Side-chain swaps in a nanobody against a SnoaL-like protein

The target is a SnoaL-like domain-containing protein from Pseudonocardiaceae.

Target sequence: MQTTVHRLYAALAAGDVPAAAAVLRPDAVLHVPGTHPLAGEHAGIPAILEFLSATRARSDAGERIDVLDVLDGRDHVAVYCRVRAERGPATLDNPTVHLLRLEDDRVAEIWFHNREQAPVDAFWSGR

Starting nanobody, numbered sequentially along the chain: QVQLQESGGGLVQAGGSLRLSCAKSGRDFSIIVMGWFRQAPGKEREFVAAIIWISGTTNYADSVKGRFTILRDKGMNTAYLQMNSLEPEDTAVYYCAALGYDEDEDDNELFWGQGTQVTVSS

Structure prediction before any mutation:
């Protein structure tokens, strides 16, 4: 398992915002697919942190990520995981791959490749 | 270098309030986020609160939500933690942390304060 990726997901699980931000490149970009309000390009650390805050604002307790496997490549790491969230009776259980591009042992880009996009759009578009 | 100076800790009765402050000084860099962590005896350091510097957006651990408020003064490069309705379980050393961007190195740096003791008596 790539040490930088381990540190990122450990920080996210602990809610450790400074630690999560510290493993990102200053110009890191998060690409969120879909048509929901949180979708799009989040460029730079402040914007990525605002995305994380928005998921907490639109759910009971934010996202929980169960990492299932980490596949190391030359410049990319694929994190196979399940992302869960709740809003009252509404639930998200999203099998997904987070593709991470690393640069200088920091995360430079992130893409979410969801198995099914429609449930993700429905959850984040709801109240 | 960059220095984080915490102050405002001390002894307080349960139900009381304290305000911690953390002032950044030294080498100039752009603050991205400042936050507070705490470590009780025999326990791991845990996240308490953070504030995104430019926007003012805040995030809190569930255990302190509604009781603690993080604030910032951008002009003074200072973060504050207002702690109300304190409980004995809040007893810990409280650490300030700051992540900033160093344009000369084109990199982020994470700094920690030395800690300030908060003791809540029953």
């Amino acid at each position: 398992m790539q040490t930088t990726v381990h540190r990122l997901y450990a920080a996210l699980a602990a809610g450790d915002v400074p630690a999560a931000a510290a493993v990102l490149r200053p110009d890191a970009v998060l690409h969120v697919p879909g048509t929901h309000p949180l979708a799009g390009e989040h460029a730079g650390i402040p914007a990525i942190l605002e995305f994380l805050s928005a998921t907490r604002a639109r759910s009971d307790a934010g996202e929980r990520i169960d990492v299932l496997d980490v596949l190391d490549g030359r410049d990319h790491v694929a994190v196979y995981c399940r992302v869960r969230a709740e809003r009252g009776p509404a639930t998200l259980d999203n099998p997904t791959v987070h593709l991470l591009r690393l640069e200088d042992d920091r995360v430079a880009e992130i893409w979410f490749h969801n198995r099914e996009q429609a449930p993700v759009d429905a959850f984040w578009s709801g109240r | 270098q960059v220095q984080l100076q915490e102050s405002g800790g001390g002894l307080v009765q349960a139900g009381g309030s304290l305000r911690l402050s953390c002032a950044k000084s030294g080498r100039d860099f752009s603050i991205i986020v400042m936050g507070w962590f705490r470590q009780a005896p025999g326990k791991e350091r845990e996240f308490v609160a953070a504030i995104i510097w430019i926007s003012g957006t805040t995030n809190y651990a569930d255990s302190v939500k509604g009781r603690f408020t993080i604030l910032r003064d951008k002009g003074m490069n200072t973060a504050y933690l207002q702690m109300n309705s304190l409980e004995p379980e809040d007893t810990a050393v409280y650490y300030c942390a700051a992540l900033g961007y160093d344009e000369d190195e084109d990199d982020n740096e994470l700094f920690w304060g030395q800690g300030t003791q908060v003791t809540v008596s029953s």

Every structure and binding outcome here is a computed prediction, and none comes from an assay.

Problem. Does the Tyr101Glu mutant, in the binder's CDR3, outperform the starting design at binding?

Solution. No, it is predicted to underperform, so the start remains the running best. Both side chains rest against the target's Pro26. A proline ring suits an aromatic partner, and the smaller, charged glutamate probably covers it less well.

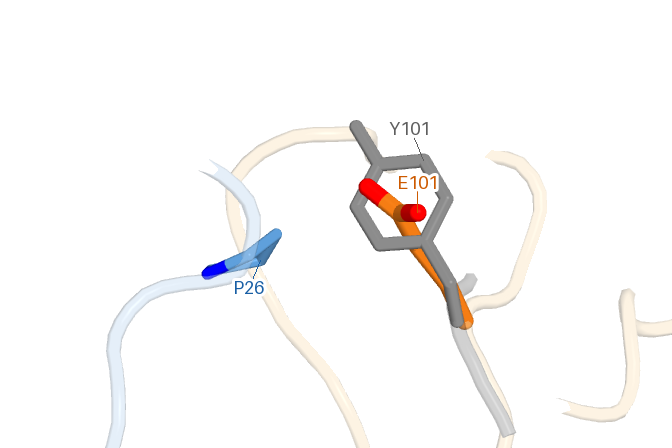
Tyr101Glu beside target Pro26, with the old side chain in gray, the new one in orange and target residues in blue. Here and below, any dashes link polar atoms that lie close in one sampled model; the discussion ignores those that don't recur across predictions.

Problem. What does Leu99Ile, also in CDR3, do to binding strength?

Solution. Predicted strength is essentially unaffected, and the swap is not kept. Leucine lies against the target's helical Ala21 and Ala22. Isoleucine holds both and also reaches Pro18, to no evident benefit. This nonpolar patch seems to accept either shape.

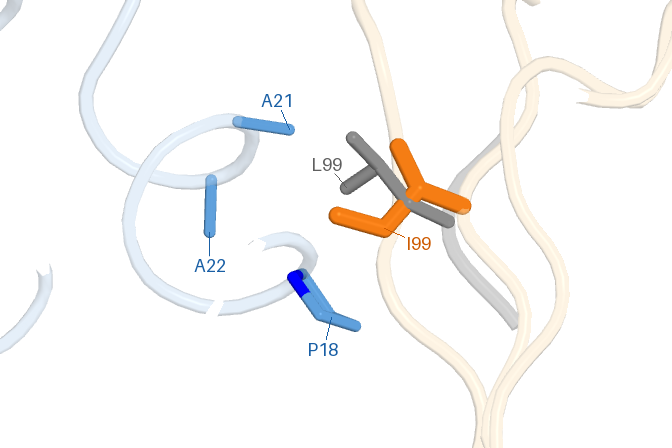
Leu99Ile with target Pro18, Ala21 and Ala22.

Problem. A quick check on Thr57Ser in CDR2: gain, loss, or wash?

Solution. A wash in the prediction, so threonine stays. It both hydrogen-bonds to the target's Glu50 and packs against it. Serine keeps the bond but, lacking the methyl group, loses the packing. Meanwhile binder Asn59 gains a hydrogen bond to the backbone of target Gly15, which may compensate.

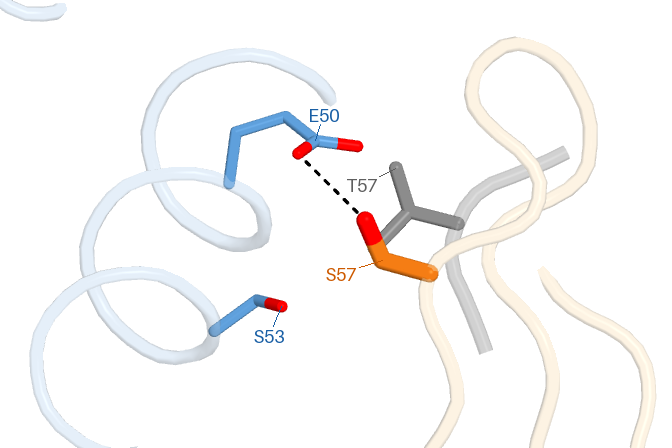
Thr57Ser with target Glu50 and Ser53.

Problem. Does Thr57Arg, at the same position, outperform the running best?

Solution. No, its modelled binding is weaker, and it is dropped. Arginine replaces threonine's hydrogen bond and packing at target Glu50 with a salt bridge, and leans on target Ser53. Pairing opposite charges sounds attractive, but an exposed salt bridge may not repay the cost of pinning down a long, flexible side chain.

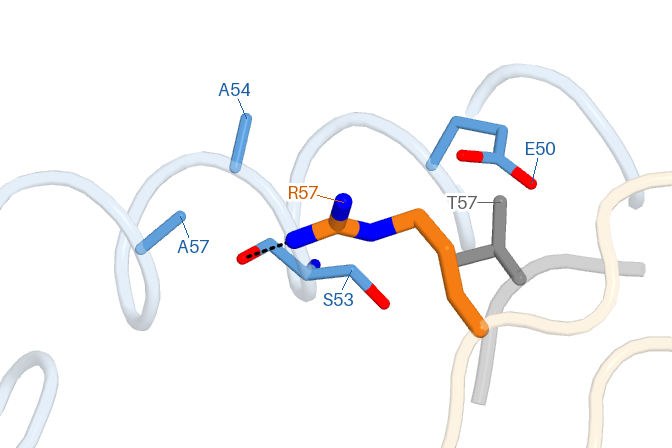
Thr57Arg with target Glu50, Ser53, Ala54 and Ala57.

Problem. How does Ser55Trp in CDR2 affect binding strength?

Solution. Predicted strength falls sharply, and serine stays. Its hydroxyl gives the target's Glu50 another hydrogen bond. With tryptophan, the binder cannot be placed on the target with confidence, so there are no new contacts to read. Plausibly, the bulky ring does not fit where a small hydroxyl meets the carboxylate.

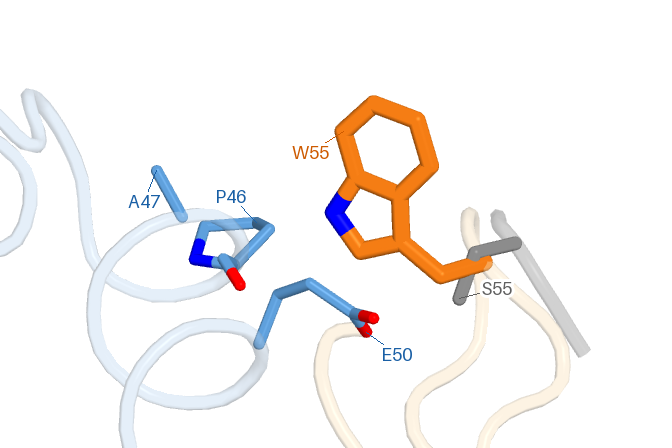
Ser55Trp with target Pro46, Ala47 and Glu50.

Problem. Asn59Asp in CDR2: gain, loss, or wash?

Solution. A predicted loss, so it is set aside. Asparagine hydrogen-bonds to the target's Arg56, and one might expect aspartate to turn that into a salt bridge. Instead, the mutant yields no reliable binding arrangement. A charge may be unwelcome this close to the target's nonpolar Val17.

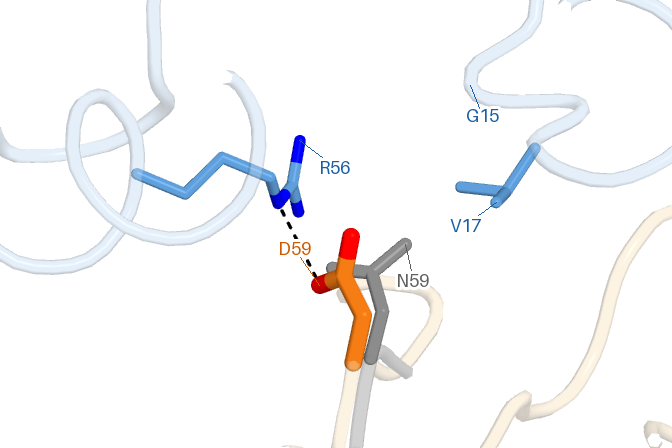
Asn59Asp with target Gly15, Val17 and Arg56.

Problem. Does the opposite charge, Asn59Arg, outperform the running best?

Solution. No, it is predicted to underperform badly and is discarded. Asparagine's hydrogen bond to target Arg56 gives way to a complex too uncertain to interpret. Repulsion between the two arginines could contribute, but since aspartate also loses, the broader inference is that this spot dislikes charge of either sign.

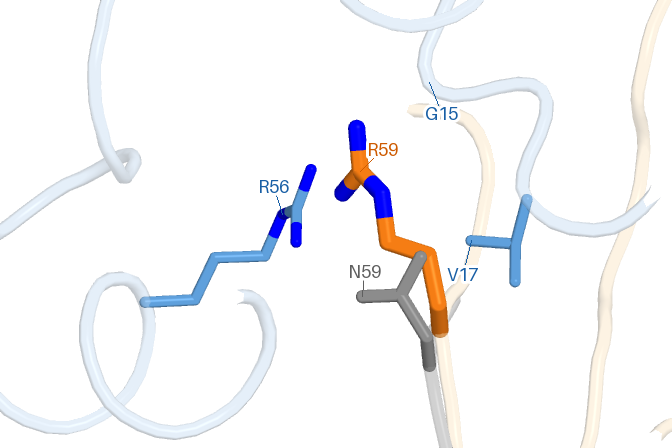
Asn59Arg with target Gly15, Val17 and Arg56.

Problem. What is the impact of Ile52Val in CDR2 on binding strength?

Solution. Computed strength drops steeply, and the start is still the running best. Isoleucine sits against Leu49 and Glu50 on a target helix. Valine is only one carbon smaller, yet the mutant has no dependable bound position. That extra reach is probably needed to fill the space against the helix.

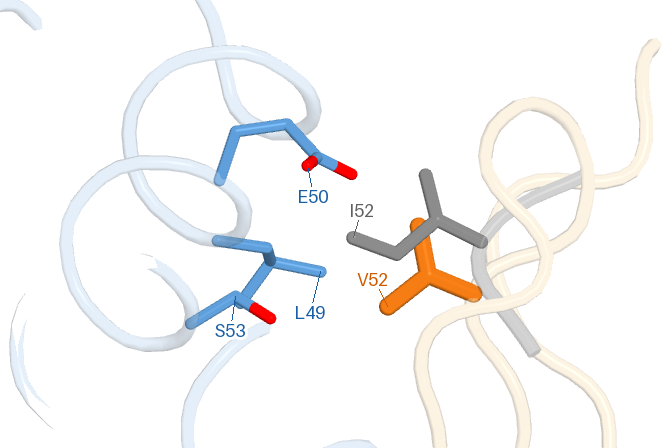
Ile52Val with target Leu49, Glu50 and Ser53.

Problem. Is Ile54Ser in CDR2 a gain, a loss, or a wash?

Solution. A predicted gain, and this mutant becomes the running best. Isoleucine has no lasting contact with the target, and serine only grazes its Pro46. Elsewhere, binder Asn108 picks up a hydrogen bond to target Arg106. Replacing an idle greasy group with a small polar one may help the loop settle, though the local contacts explain little.

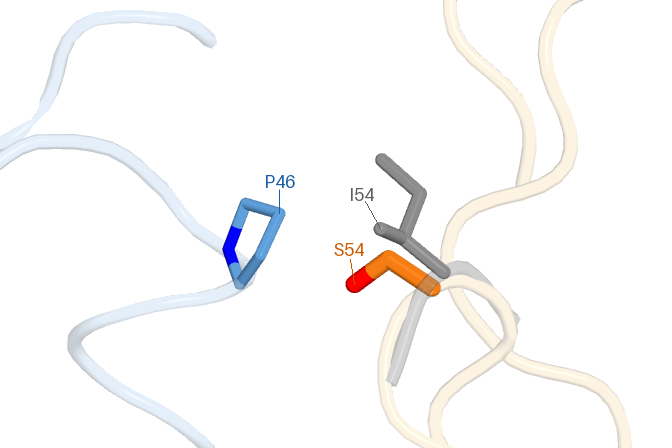
Ile54Ser beside target Pro46.

Problem. Does adding Val33Leu in CDR1 outperform the running best, which now carries Ser54?

Solution. No, it underperforms in the prediction, so valine stays. Either residue touches the target's Pro18 and Leu49. With leucine, however, binder Asn59 stops packing against target Arg56, and binder Asn108 loses its hydrogen bond to target Arg106. The larger side chain may nudge the two surfaces out of register.

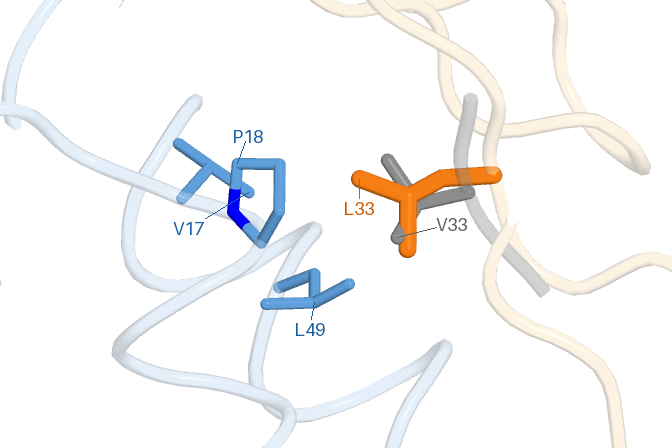
Val33Leu with target Val17, Pro18 and Leu49.

Problem. What happens to binding strength with Asn108Gln in CDR3?

Solution. It is predicted to decrease, and the swap is left behind. Asparagine hydrogen-bonds to the target's Leu24 backbone and Arg106, and rests on its Pro26. Glutamine keeps these partners, adds hydrogen bonds involving the backbone at target Ala22 and with Arg106, and reaches Ile45. But binder Phe47 comes away from target Pro18, and binder Asn59 stops packing on Arg56. The local gains seem to cost a good fit elsewhere.

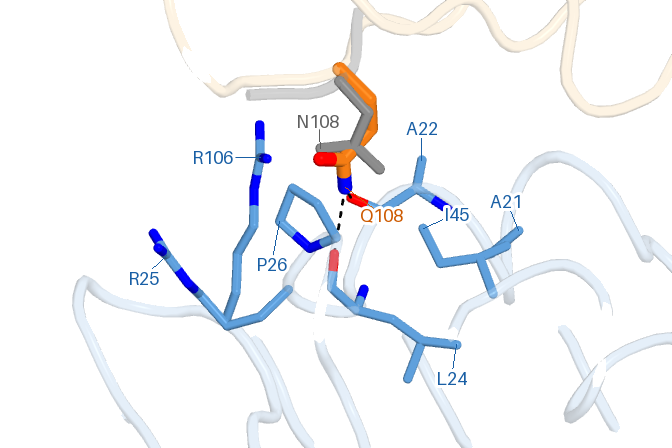
Asn108Gln with target Ala21, Ala22, Leu24, Arg25, Pro26, Ile45 and Arg106.

Problem. Now Ile32Met in CDR1: gain, loss, or wash?

Solution. A large predicted loss, so isoleucine is retained. It packs against the target's Ile45, while methionine touches both Ile45 and Pro46. The contacts do not account for the drop. Perhaps the stiff, branched isoleucine holds a shape that flexible methionine cannot.

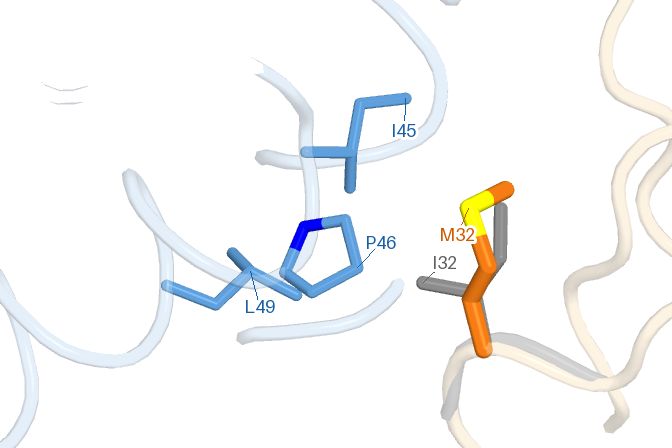
Ile32Met with target Ile45, Pro46 and Leu49.

Problem. Does the Phe29Leu mutant, in CDR1, outperform the running best?

Solution. Yes, it is predicted to bind better, and Leu29 joins Ser54 in the running best. Neither phenylalanine nor leucine makes steady contact with the target. Over in CDR3, binder Asp106 gains a salt bridge to target Arg25, while binder Asn108 gives up its hydrogen bond to target Arg106. The effect is presumably indirect, through the way the loops sit.

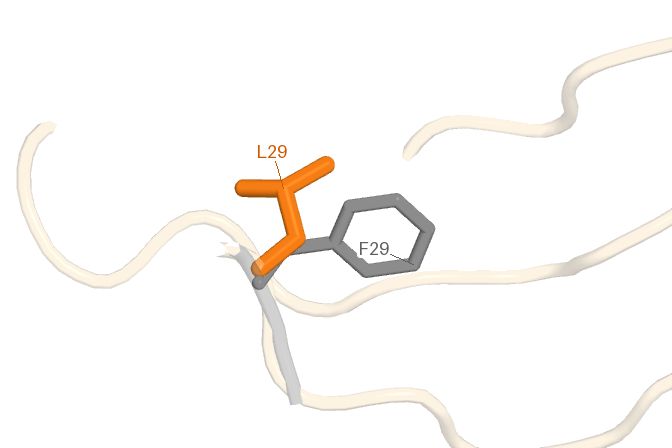
Phe29Leu, with no target residue near enough to be drawn.

Problem. With Leu29 and Ser54 in place, what does Thr57Ser do to binding strength?

Solution. Modelled strength decreases greatly, and threonine stays. As before, serine keeps the hydrogen bond to target Glu50 and loses the packing. This time no new bond from binder Asn59 appears, which might be part of the difference. A swap that is neutral in one background can be costly in another.

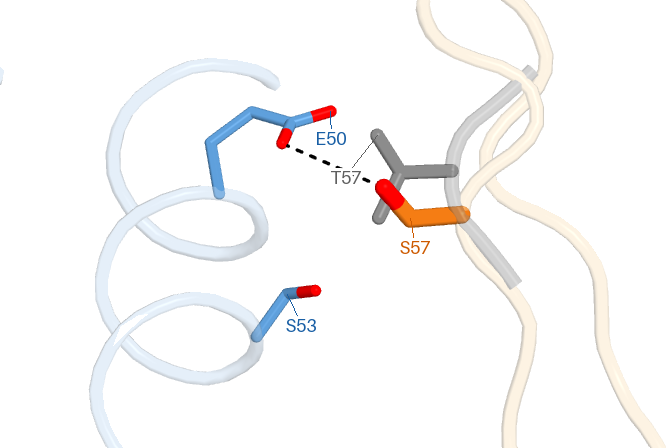
Thr57Ser in the Leu29 and Ser54 background, with target Glu50 and Ser53.

Problem. A quick check on Ser55Asn in CDR2: gain, loss, or wash?

Solution. A heavy loss in the prediction, leaving the running best unchanged. Asparagine could in principle take over serine's hydrogen bond to target Glu50, but no trustworthy complex emerges. Together with tryptophan, this suggests that the position needs serine's small size and hydroxyl geometry, and that being able to donate a hydrogen bond is not enough.

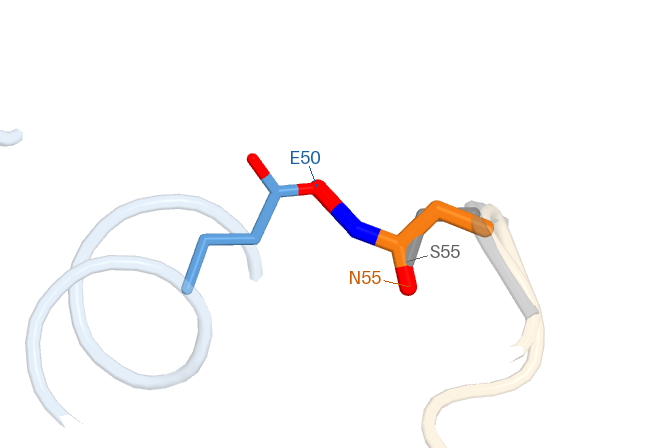
Ser55Asn beside target Glu50.

Problem. Does Asn59Phe in CDR2 outperform the running best?

Solution. Yes, by a wide predicted margin, and it is kept. In the running best, asparagine touches target Val17 and hydrogen-bonds to Arg56. Phenylalanine gives up that bond and nestles against Val17, Leu49, Leu52, Ser53 and Arg56. Binder Phe47 now reaches target Val17, binder Ile52 reaches Pro46, and binder Asp106 adds a backbone hydrogen bond with Arg25, although binder Asn108 leaves Pro26. The site appears to be a largely hydrophobic hollow that asparagine underfills, which would also explain why both charged replacements lose.

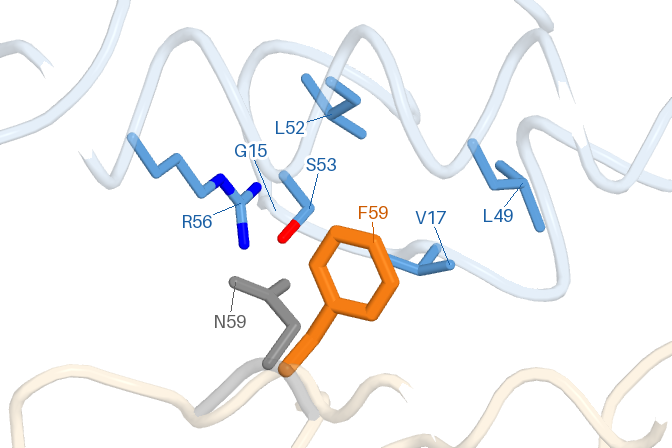
Asn59Phe with target Gly15, Val17, Leu49, Leu52, Ser53 and Arg56.

The best design overall carries Phe29Leu, Ile54Ser and Asn59Phe. It is predicted to bind far better than the start, with a confidently modelled interface.

Final sequence: QVQLQESGGGLVQAGGSLRLSCAKSGRDLSIIVMGWFRQAPGKEREFVAAIIWSSGTTFYADSVKGRFTILRDKGMNTAYLQMNSLEPEDTAVYYCAALGYDEDEDDNELFWGQGTQVTVSS

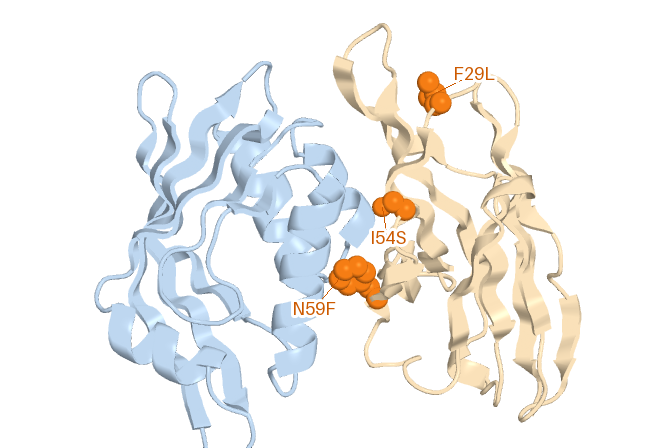
The whole final complex, with the target in pale blue, the binder in pale orange and the side chains that differ from the start as orange spheres.

What, then, does this target want? The predictions favor nonpolar cover for its two helical stretches, Val17 to Ala22 and Ile45 to Arg56. On the binder, that means an aromatic ring at 59 between the helices, isoleucine at 52 against Leu49, isoleucine at 32 against Ile45, and leucine or isoleucine at 99 over Ala21 and Ala22. Framework Phe37 and Phe47, with Ala50 of CDR2, cover the surface around target Pro18, though these go untested.

Around that core, the predictions favor the compact hydroxyl side chains of binder Ser55 and Thr57 for target Glu50. In CDR3 they favor Tyr101 on target Pro26 and Asn108 at the Leu24 backbone, while binder Asp106 and Asp107 pair with target Arg25 and Arg106. At the binder's margins, the smaller Leu29 and Ser54 are preferred despite making little or no contact.

The predictions argue against charge at binder positions 59 and 101, arginine or serine at 57, larger residues at 55, a shorter one at 52, and longer ones at 32, 33 or 108. They also caution against choosing a side chain merely because it touches more of the target, since the fit of the whole interface appears to matter more.